# Side-chain chemistry at a nanobody interface with ENY2

The site considered here on ENY2, a transcription and mRNA export factor from Strongyloididae, mixes nonpolar side chains with charged and polar ones. A binder must cover the former without stripping water from the latter and leaving them unpaired. Every structure and outcome below comes from computation, and none from measurement.

Target sequence: MNQLNFKTQEQIKEEYINSGEAEKIKKEVCERLEETGYNDRIRKVCLEYIQKKGINNVSLTELFEDVGKDKRSAIDQNIQNEITKKIREFVENNISQTY

Starting nanobody (VHH): QVQLVESGGGSVQAGGSLRLSCVASGDIYSILYMGWFRQAPGKEREGVAALSVNKGKTYYADSVKGRFTVSLDNAKNTVYLQMNSLKPEDTALYYCAANVFVTGPRRSTSIKIYWGQGTQVTVSA

Structure prediction before any mutation:
Amino acid sequence: MNQLNFKTQEQIKEEYINSGEAEKIKKEVCERLEETGYNDRIRKVCLEYIQKKGINNVSLTELFEDVGKDKRSAIDQNIQNEITKKIREFVENNISQTY
Amino acid sequence: QVQLVESGGGSVQAGGSLRLSCVASGDIYSILYMGWFRQAPGKEREGVAALSVNKGKTYYADSVKGRFTVSLDNAKNTVYLQMNSLKPEDTALYYCAANVFVTGPRRSTSIKIYWGQGTQVTVSA
Repeated sequence: MNQLNFKTQEQIKEEYINSGEAEKIKKEVCERLEETGYNDRIRKVCLEYIQKKGINNVSLTELFEDVGKDKRSAIDQNIQNEITKKIREFVENNISQTY
Repeated sequence: QVQLVESGGGSVQAGGSLRLSCVASGDIYSILYMGWFRQAPGKEREGVAALSVNKGKTYYADSVKGRFTVSLDNAKNTVYLQMNSLKPEDTALYYCAANVFVTGPRRSTSIKIYWGQGTQVTVSA
């Protein structure tokens, strides 16, 4: 006899990771970012911050914080929307209970 | 972020009918599933019926199949539970529930369940 219930967030998270969907989405996101020139843009922003502060005056942590605040480090909204849609679709298809 | 308000409970004799309503408000576009759960005194809460908001597929506990119907009125953001051929064993506190996909700050995502306060259904022999 199947019990009707909503899966918890932890159950869905385990399925997301164990099914391989998390890795699939990560790969697709990385490919989209490279295709749109995001990696080159971030590299340029990093170099500007290093040149501004001088290589001997910047830590990796400070660099990540400063670059992360820069407008040019934002992921394109259409890519963000697509990622959210894929995750929502996975959740929608897998949150249903014992059927 | 989602508020659920149930109504329509009451007392009825065996064989009678009741229609429960649950009005959803707040972040209603994040709702994936809506459903009805019930808890009788001394028993664990159990699922009764559920509906996928976007796909329209319905799900029922075996104990209520053929007697209960869950439906959704998108225009009113209201889920209904039509309960026919009621039995004394259907006596319980009925809860509306919504399963919600939430996107928070810093790209956080979570899956939450929101509950109504419950509405009492009493079926006398």

Numbering runs sequentially along each chain and follows no antibody scheme. Each step makes substitutions in the parent, the best nanobody so far. The starting design has no reliably predicted placement on the target.

## 1. N99D

An acid replaces the amide of N99 in CDR3, whose contacts are unknown at this stage. The variant scores below the parent and is dropped. It also lacks a dependable placement, so no contact explains the result.

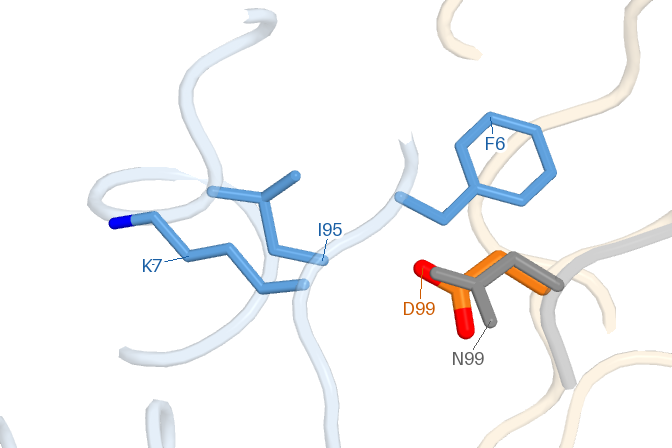
N99D near target F6, K7 and I95, with the old side chain gray, the new one orange and target residues blue. The close-ups each come from a single predicted structure, whose polar contacts are dashed; the text counts only contacts that most of the models share.

## 2. Y59F/F101I

Y59 in CDR2 loses its hydroxyl, and F101 in CDR3 trades its ring for a branched chain; neither has assignable contacts. The calculation disfavors the pair, and the parent stands. The binding mode stays unresolved, and the two effects cannot be separated.

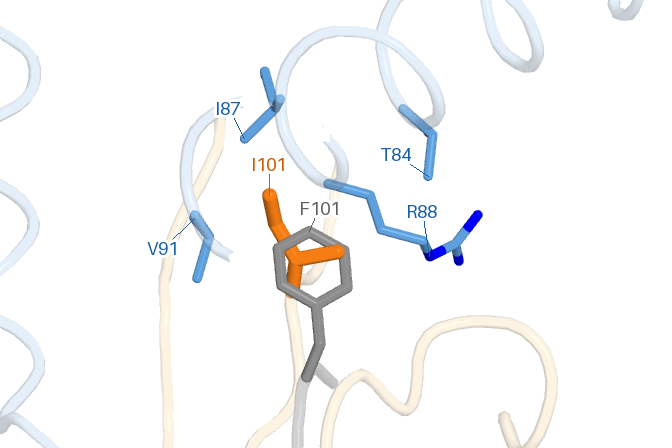
F101I with target T84, I87, R88 and V91.

## 3. N54S/N99A

Two asparagines without known partners, N54 in CDR2 and N99 in CDR3, become smaller residues. Predicted binding is weaker, so the starting design is kept. Position 99 has now featured in two losses, but without a trustworthy structure the cause remains open.

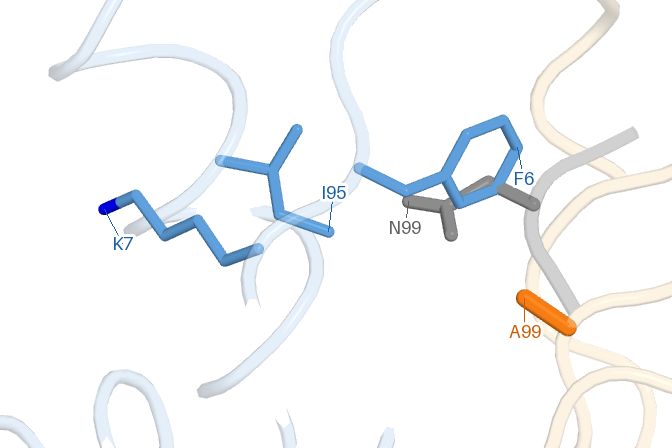
N99A with target F6, K7 and I95.

## 4. I111V

I111 in CDR3, whose contacts are likewise undefined, is shortened by one carbon. The variant scores above the parent and replaces it. A defined complex now appears, in which the V111 backbone hydrogen-bonds to target Q9 and the residue rests against target V91. The smaller side chain may let the loop approach closely enough to form that bond.

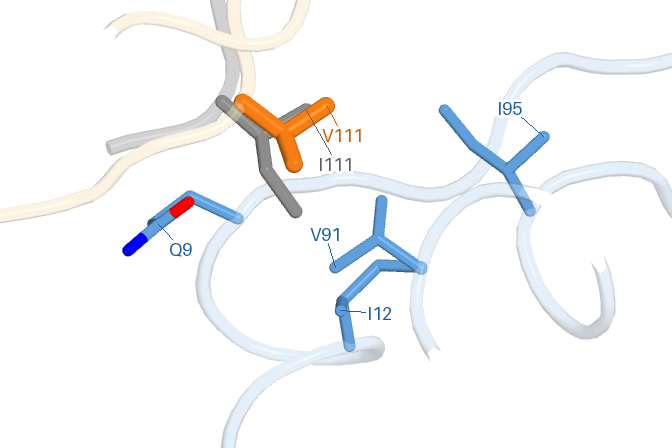
I111V among target Q9, I12, V91 and I95.

## 5. I31D/N99V

I31 in CDR1, which grazes target R88, becomes an acid, while N99, which lies against target F6, becomes valine. Predicted binding is much weaker, and both are discarded. The complex is no longer well defined. Any attraction between aspartate and arginine appears insufficient, and a branched residue may fit poorly beside the target's ring, though neither substitution is isolated.

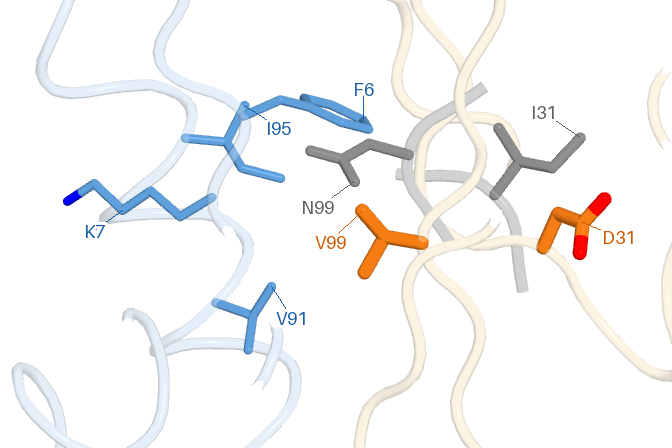
N99V and I31D with target F6, K7, V91 and I95.

## 6. N54P

Proline replaces N54, which hydrogen-bonds to target E92 from CDR2. The substitution is disfavored by the calculation and is not kept. The variant cannot be placed reliably. Proline has no hydrogen-bond donor to offer a carboxylate and restricts the backbone, either of which could account for the loss.

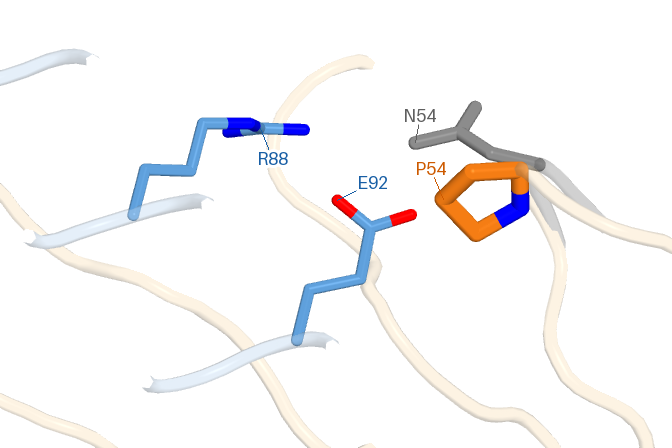
N54P beside target R88 and E92.

## 7. Y33H/S52M

Histidine replaces Y33 in CDR1, which contacts target F6 and I95 and hydrogen-bonds to the backbone of target E92. Methionine replaces S52 in CDR2, which has no consistent partner. Predicted binding is stronger, and the pair enters the parent.

H33 preserves the tyrosine's interactions, and both new residues lie against target E92. Binder V111 shifts its packing from target V91 to Q9. The compact ring and flexible methionine plausibly fit around the glutamate better, although their shares of the gain are unknown.

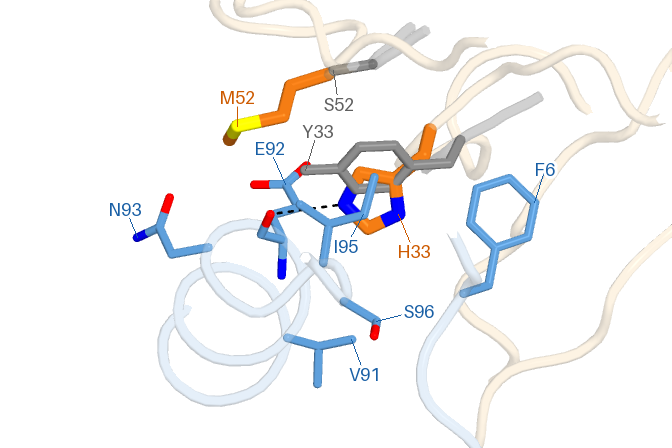
Y33H and S52M with target F6, E92, I95 and S96.

## 8. N54Q/S110N

Both substitutions install a longer, amide-bearing side chain. In this parent N54 only brushes target E92, as S110 in CDR3 does target Q9. The variant scores below the parent and is set aside.

Q54 scarcely reaches target R88 and E92. N110 hydrogen-bonds to and lies against target Q9, but binder V111 loses its packing there. The added bond may simply come at the expense of an existing contact.

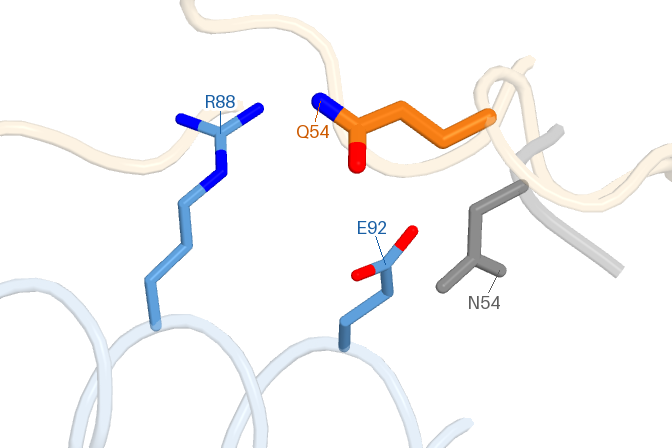
N54Q near target R88 and E92.

## 9. T109F

T109 in CDR3, in marginal contact with target Q9 and I87, becomes a large aromatic residue. The calculation favors this variant, which becomes the parent.

F109 nestles against target K13, Y16, I87 and V91, and its backbone hydrogen-bonds to that lysine. The ring probably fills a nonpolar space between helices that threonine could not.

Elsewhere, binder H33 gains a hydrogen bond to target S96, framework G47 pairs backbones with target L4, and binder A50 meets target F6. Binder H33, Y59 and F101 lose packing against target E92, I95 and T84, respectively.

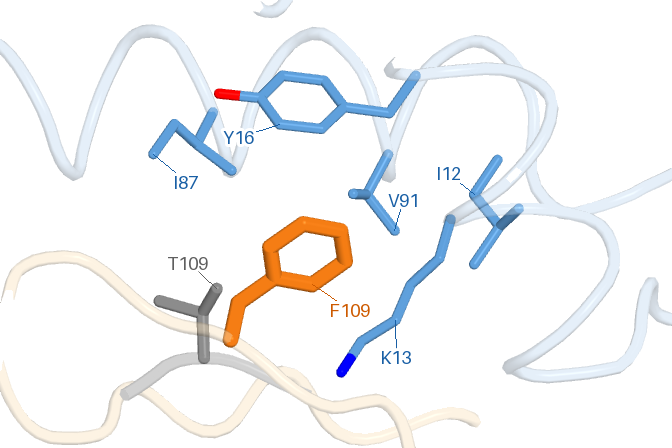
T109F among target I12, K13, Y16, I87 and V91.

## 10. S30G/L32F/Y59L

In CDR1, glycine replaces S30, which skims target R88, and phenylalanine replaces L32, which contacts target R88, V91 and E92. Leucine replaces Y59, which rests on target L4 and S96. The variant scores far below the parent and is abandoned.

G30 remains peripheral, F32 loses target R88, and L59 loses target S96. Binder F109 and V111 gain target I12, but the H33 bond to target S96 disappears, along with packing by binder A50 and D62. A bulky ring at position 32 may displace the interface, though the other substitutions could also contribute.

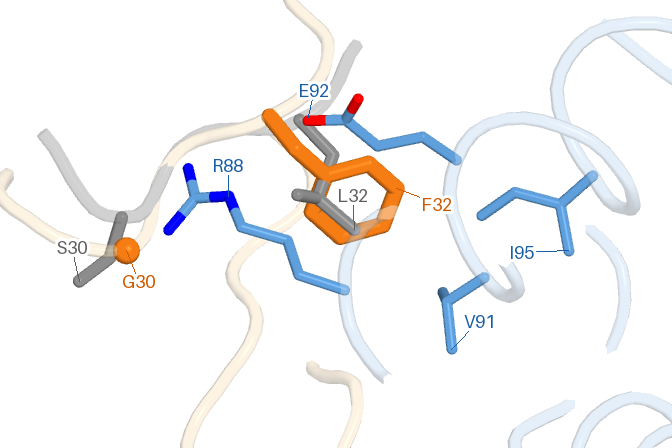
L32F and S30G with target R88, V91, E92 and I95.

## 11. Y29D

Aspartate replaces Y29 in CDR1, whose backbone hydrogen-bonds to target R88. Predicted binding is essentially unchanged, and the parent keeps tyrosine. D29 makes the same bond, which suggests that the main chain does the work here.

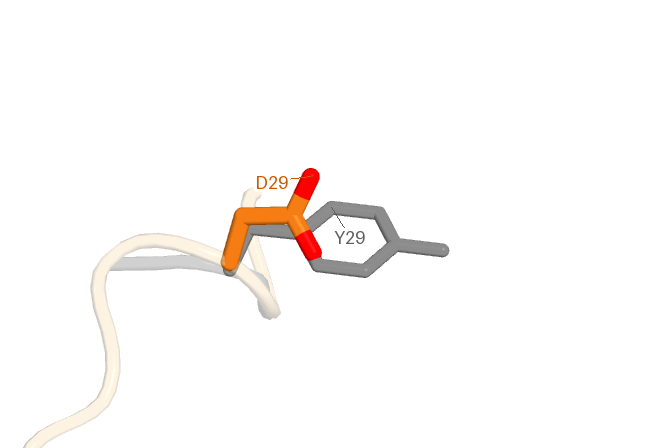
Y29D, with no target residue near enough to be drawn.

## 12. L32V/N54S/T103I

L32, against target R88, V91 and E92, becomes smaller, as does N54, which now both touches and hydrogen-bonds to target E92. T103 in CDR3, against target T84, becomes nonpolar. This combination scores above the parent, and all three substitutions are carried forward.

V32 contacts target R88, E92 and I95, S54 keeps the hydrogen bond, and I103 stays on target T84. Binder H33 regains packing with target E92, while binder F109 and V111 reach target I12. Smaller residues may allow closer seating, but no single substitution can be credited. Since N54S also appears in step 3, that loss may reflect N99A or the different parent.

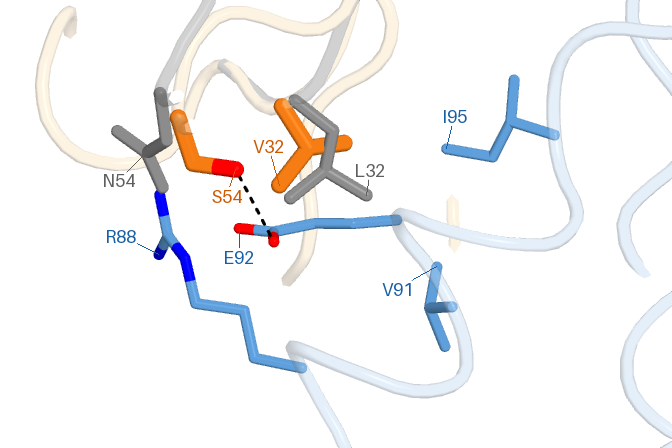
L32V and N54S with target R88, V91, E92 and I95.

## 13. I31L/G35M/F101D

In CDR1, I31 and G35, which only graze target R88 and F6 respectively, become leucine and methionine. F101, which covers target I87, R88 and V91, becomes aspartate. The calculation strongly disfavors the set, leaving the parent in place.

No dependable complex emerges. Placing a charge against nonpolar residues is a likely cost, even near an arginine, and methionine may also crowd the space left by glycine.

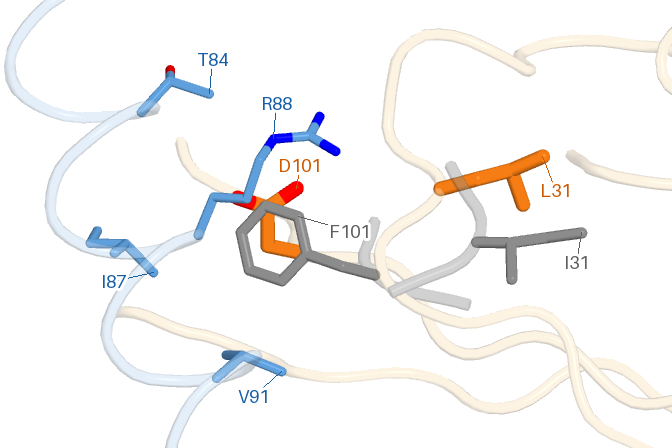
F101D and I31L with target T84, I87, R88 and V91.

## 14. V111Q

Glutamine replaces V111, which lies against target I12 and bonds through its backbone to target Q9. Predicted binding is far weaker, so valine stays.

Q111 retains that bond, adds hydrogen bonds to the backbone of target K7 and Q9, and packs against target T8 and Q9 instead of I12. Binder M52, Y59 and A97 gain contacts, but V32 loses target R88 and I95, and H33 loses its bond to target S96. Together with step 4, this suggests that the position needs a small side chain, and that extra hydrogen bonds do not repay the disturbance.

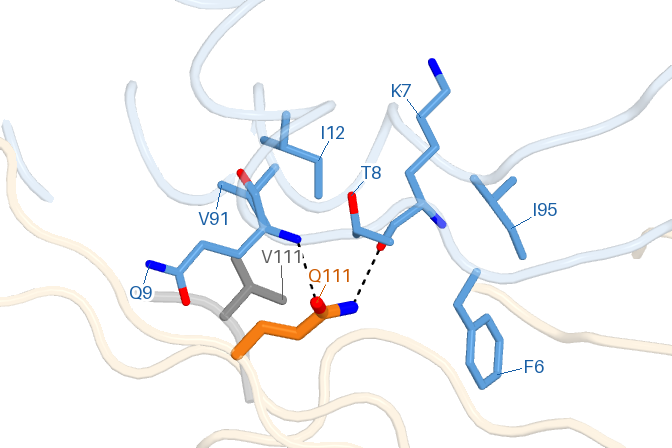
V111Q with target K7, T8, Q9 and I12.

## 15. S30T/I103R/R107A

S30, at the fringe of target R88, gains a methyl group. In CDR3, arginine replaces I103, which touches target T84, and alanine replaces R107, which lies along target K26 and I83. The result scores below the parent and is not retained.

T30 stays marginal. R103 hydrogen-bonds to target Q80 and T84 and contacts target I83 and T84, whereas A107 merely brushes target I87. Binder V32, A50 and D62 each lose some packing, though D62 and V111 gain other contacts. Removing the long side chain at 107 may outweigh the new polar bonds, but the effects are entangled.

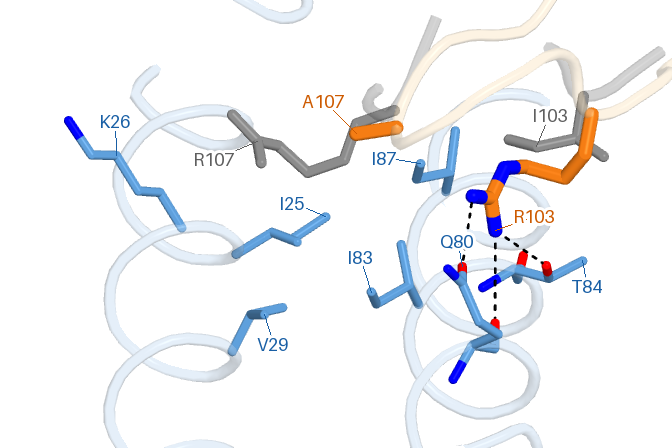
I103R and R107A with target K26, Q80, I83, T84 and I87.

## 16. I113V

I113 in CDR3, which rests against target F6, loses one carbon. The variant scores about level with the parent, which is retained. V113 still reaches the target's ring while some packing shifts elsewhere, so either branched residue appears adequate.

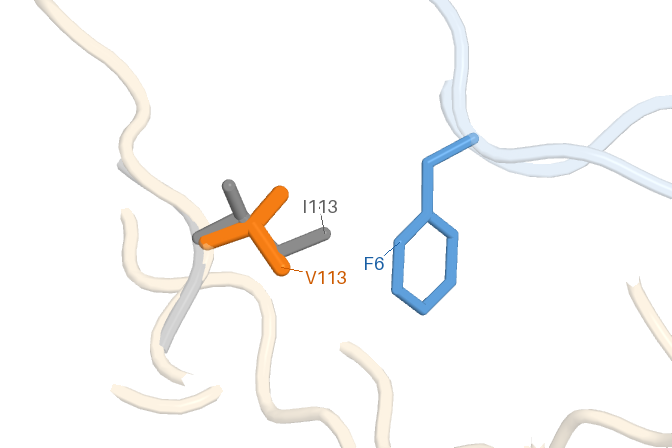
I113V beside target F6.

## 17. F101V

Valine replaces F101, whose ring spans target I87, R88 and V91. The substitution is disfavored by the calculation, and phenylalanine remains.

V101 reaches only target V91. Binder I103 picks up target I87, but V32 loses target I95 and M52 loses target E92. A broad ring seems necessary to cover this stretch of helix fully, consistent with the losses involving isoleucine and aspartate here.

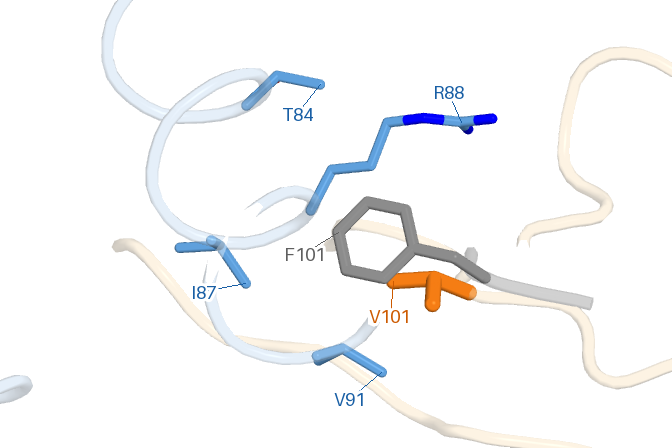
F101V with target T84, I87, R88 and V91.

## The resulting design and the target's preferences

The best design is that of step 12, carrying L32V/Y33H/S52M/N54S/T103I/T109F/I111V. It scores far above the start, and its interface is predicted with confidence.

Final sequence: QVQLVESGGGSVQAGGSLRLSCVASGDIYSIVHMGWFRQAPGKEREGVAALMVSKGKTYYADSVKGRFTVSLDNAKNTVYLQMNSLKPEDTALYYCAANVFVIGPRRSFSVKIYWGQGTQVTVSA

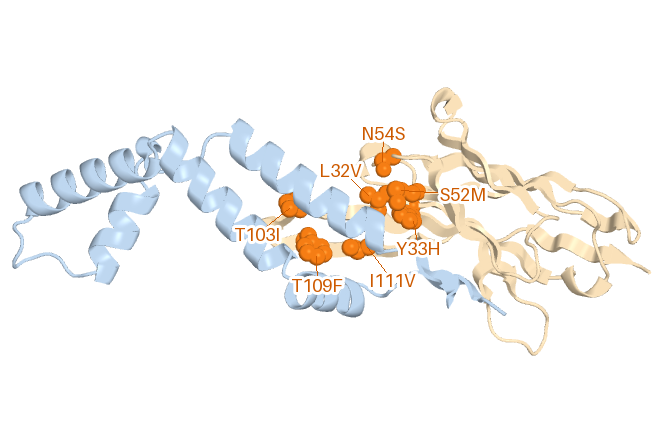
The whole final complex, with the target pale blue, the binder pale orange and side chains that differ from the start as orange spheres.

The predictions favor a CDR3 that covers the target's helices with well-sized nonpolar side chains. Single substitutions support an aromatic ring at binder 109, against target I12, K13, Y16, I87 and V91; another at 101, over target I87, R88 and V91; and a compact valine at 111, with its backbone bonded to target Q9. Binder I103 and R107 extend this surface to target T84, I83 and K26.

Around target E92, the favored binder combination is a small nonpolar V32, a hydrogen-bonding H33 ring, a flexible M52 and a short donor at 54, although this evidence comes mostly from grouped substitutions. Target F6 is surrounded by binder H33, F37, A50, N99 and I113, while framework G47 and D62 pair backbones with target L4 and N2, and binder Y59 lies against target L4 and S96. Binder position 29 tolerates aspartate, and 113 tolerates valine.

The calculations argue against shrinking F101, lengthening residue 111, or placing proline at 54 or aspartate at 99. Less directly, they disfavor other replacements of N99, bulk at 32 and truncation of R107. Across this site, added hydrogen bonds are not favored when they come at the cost of existing packing.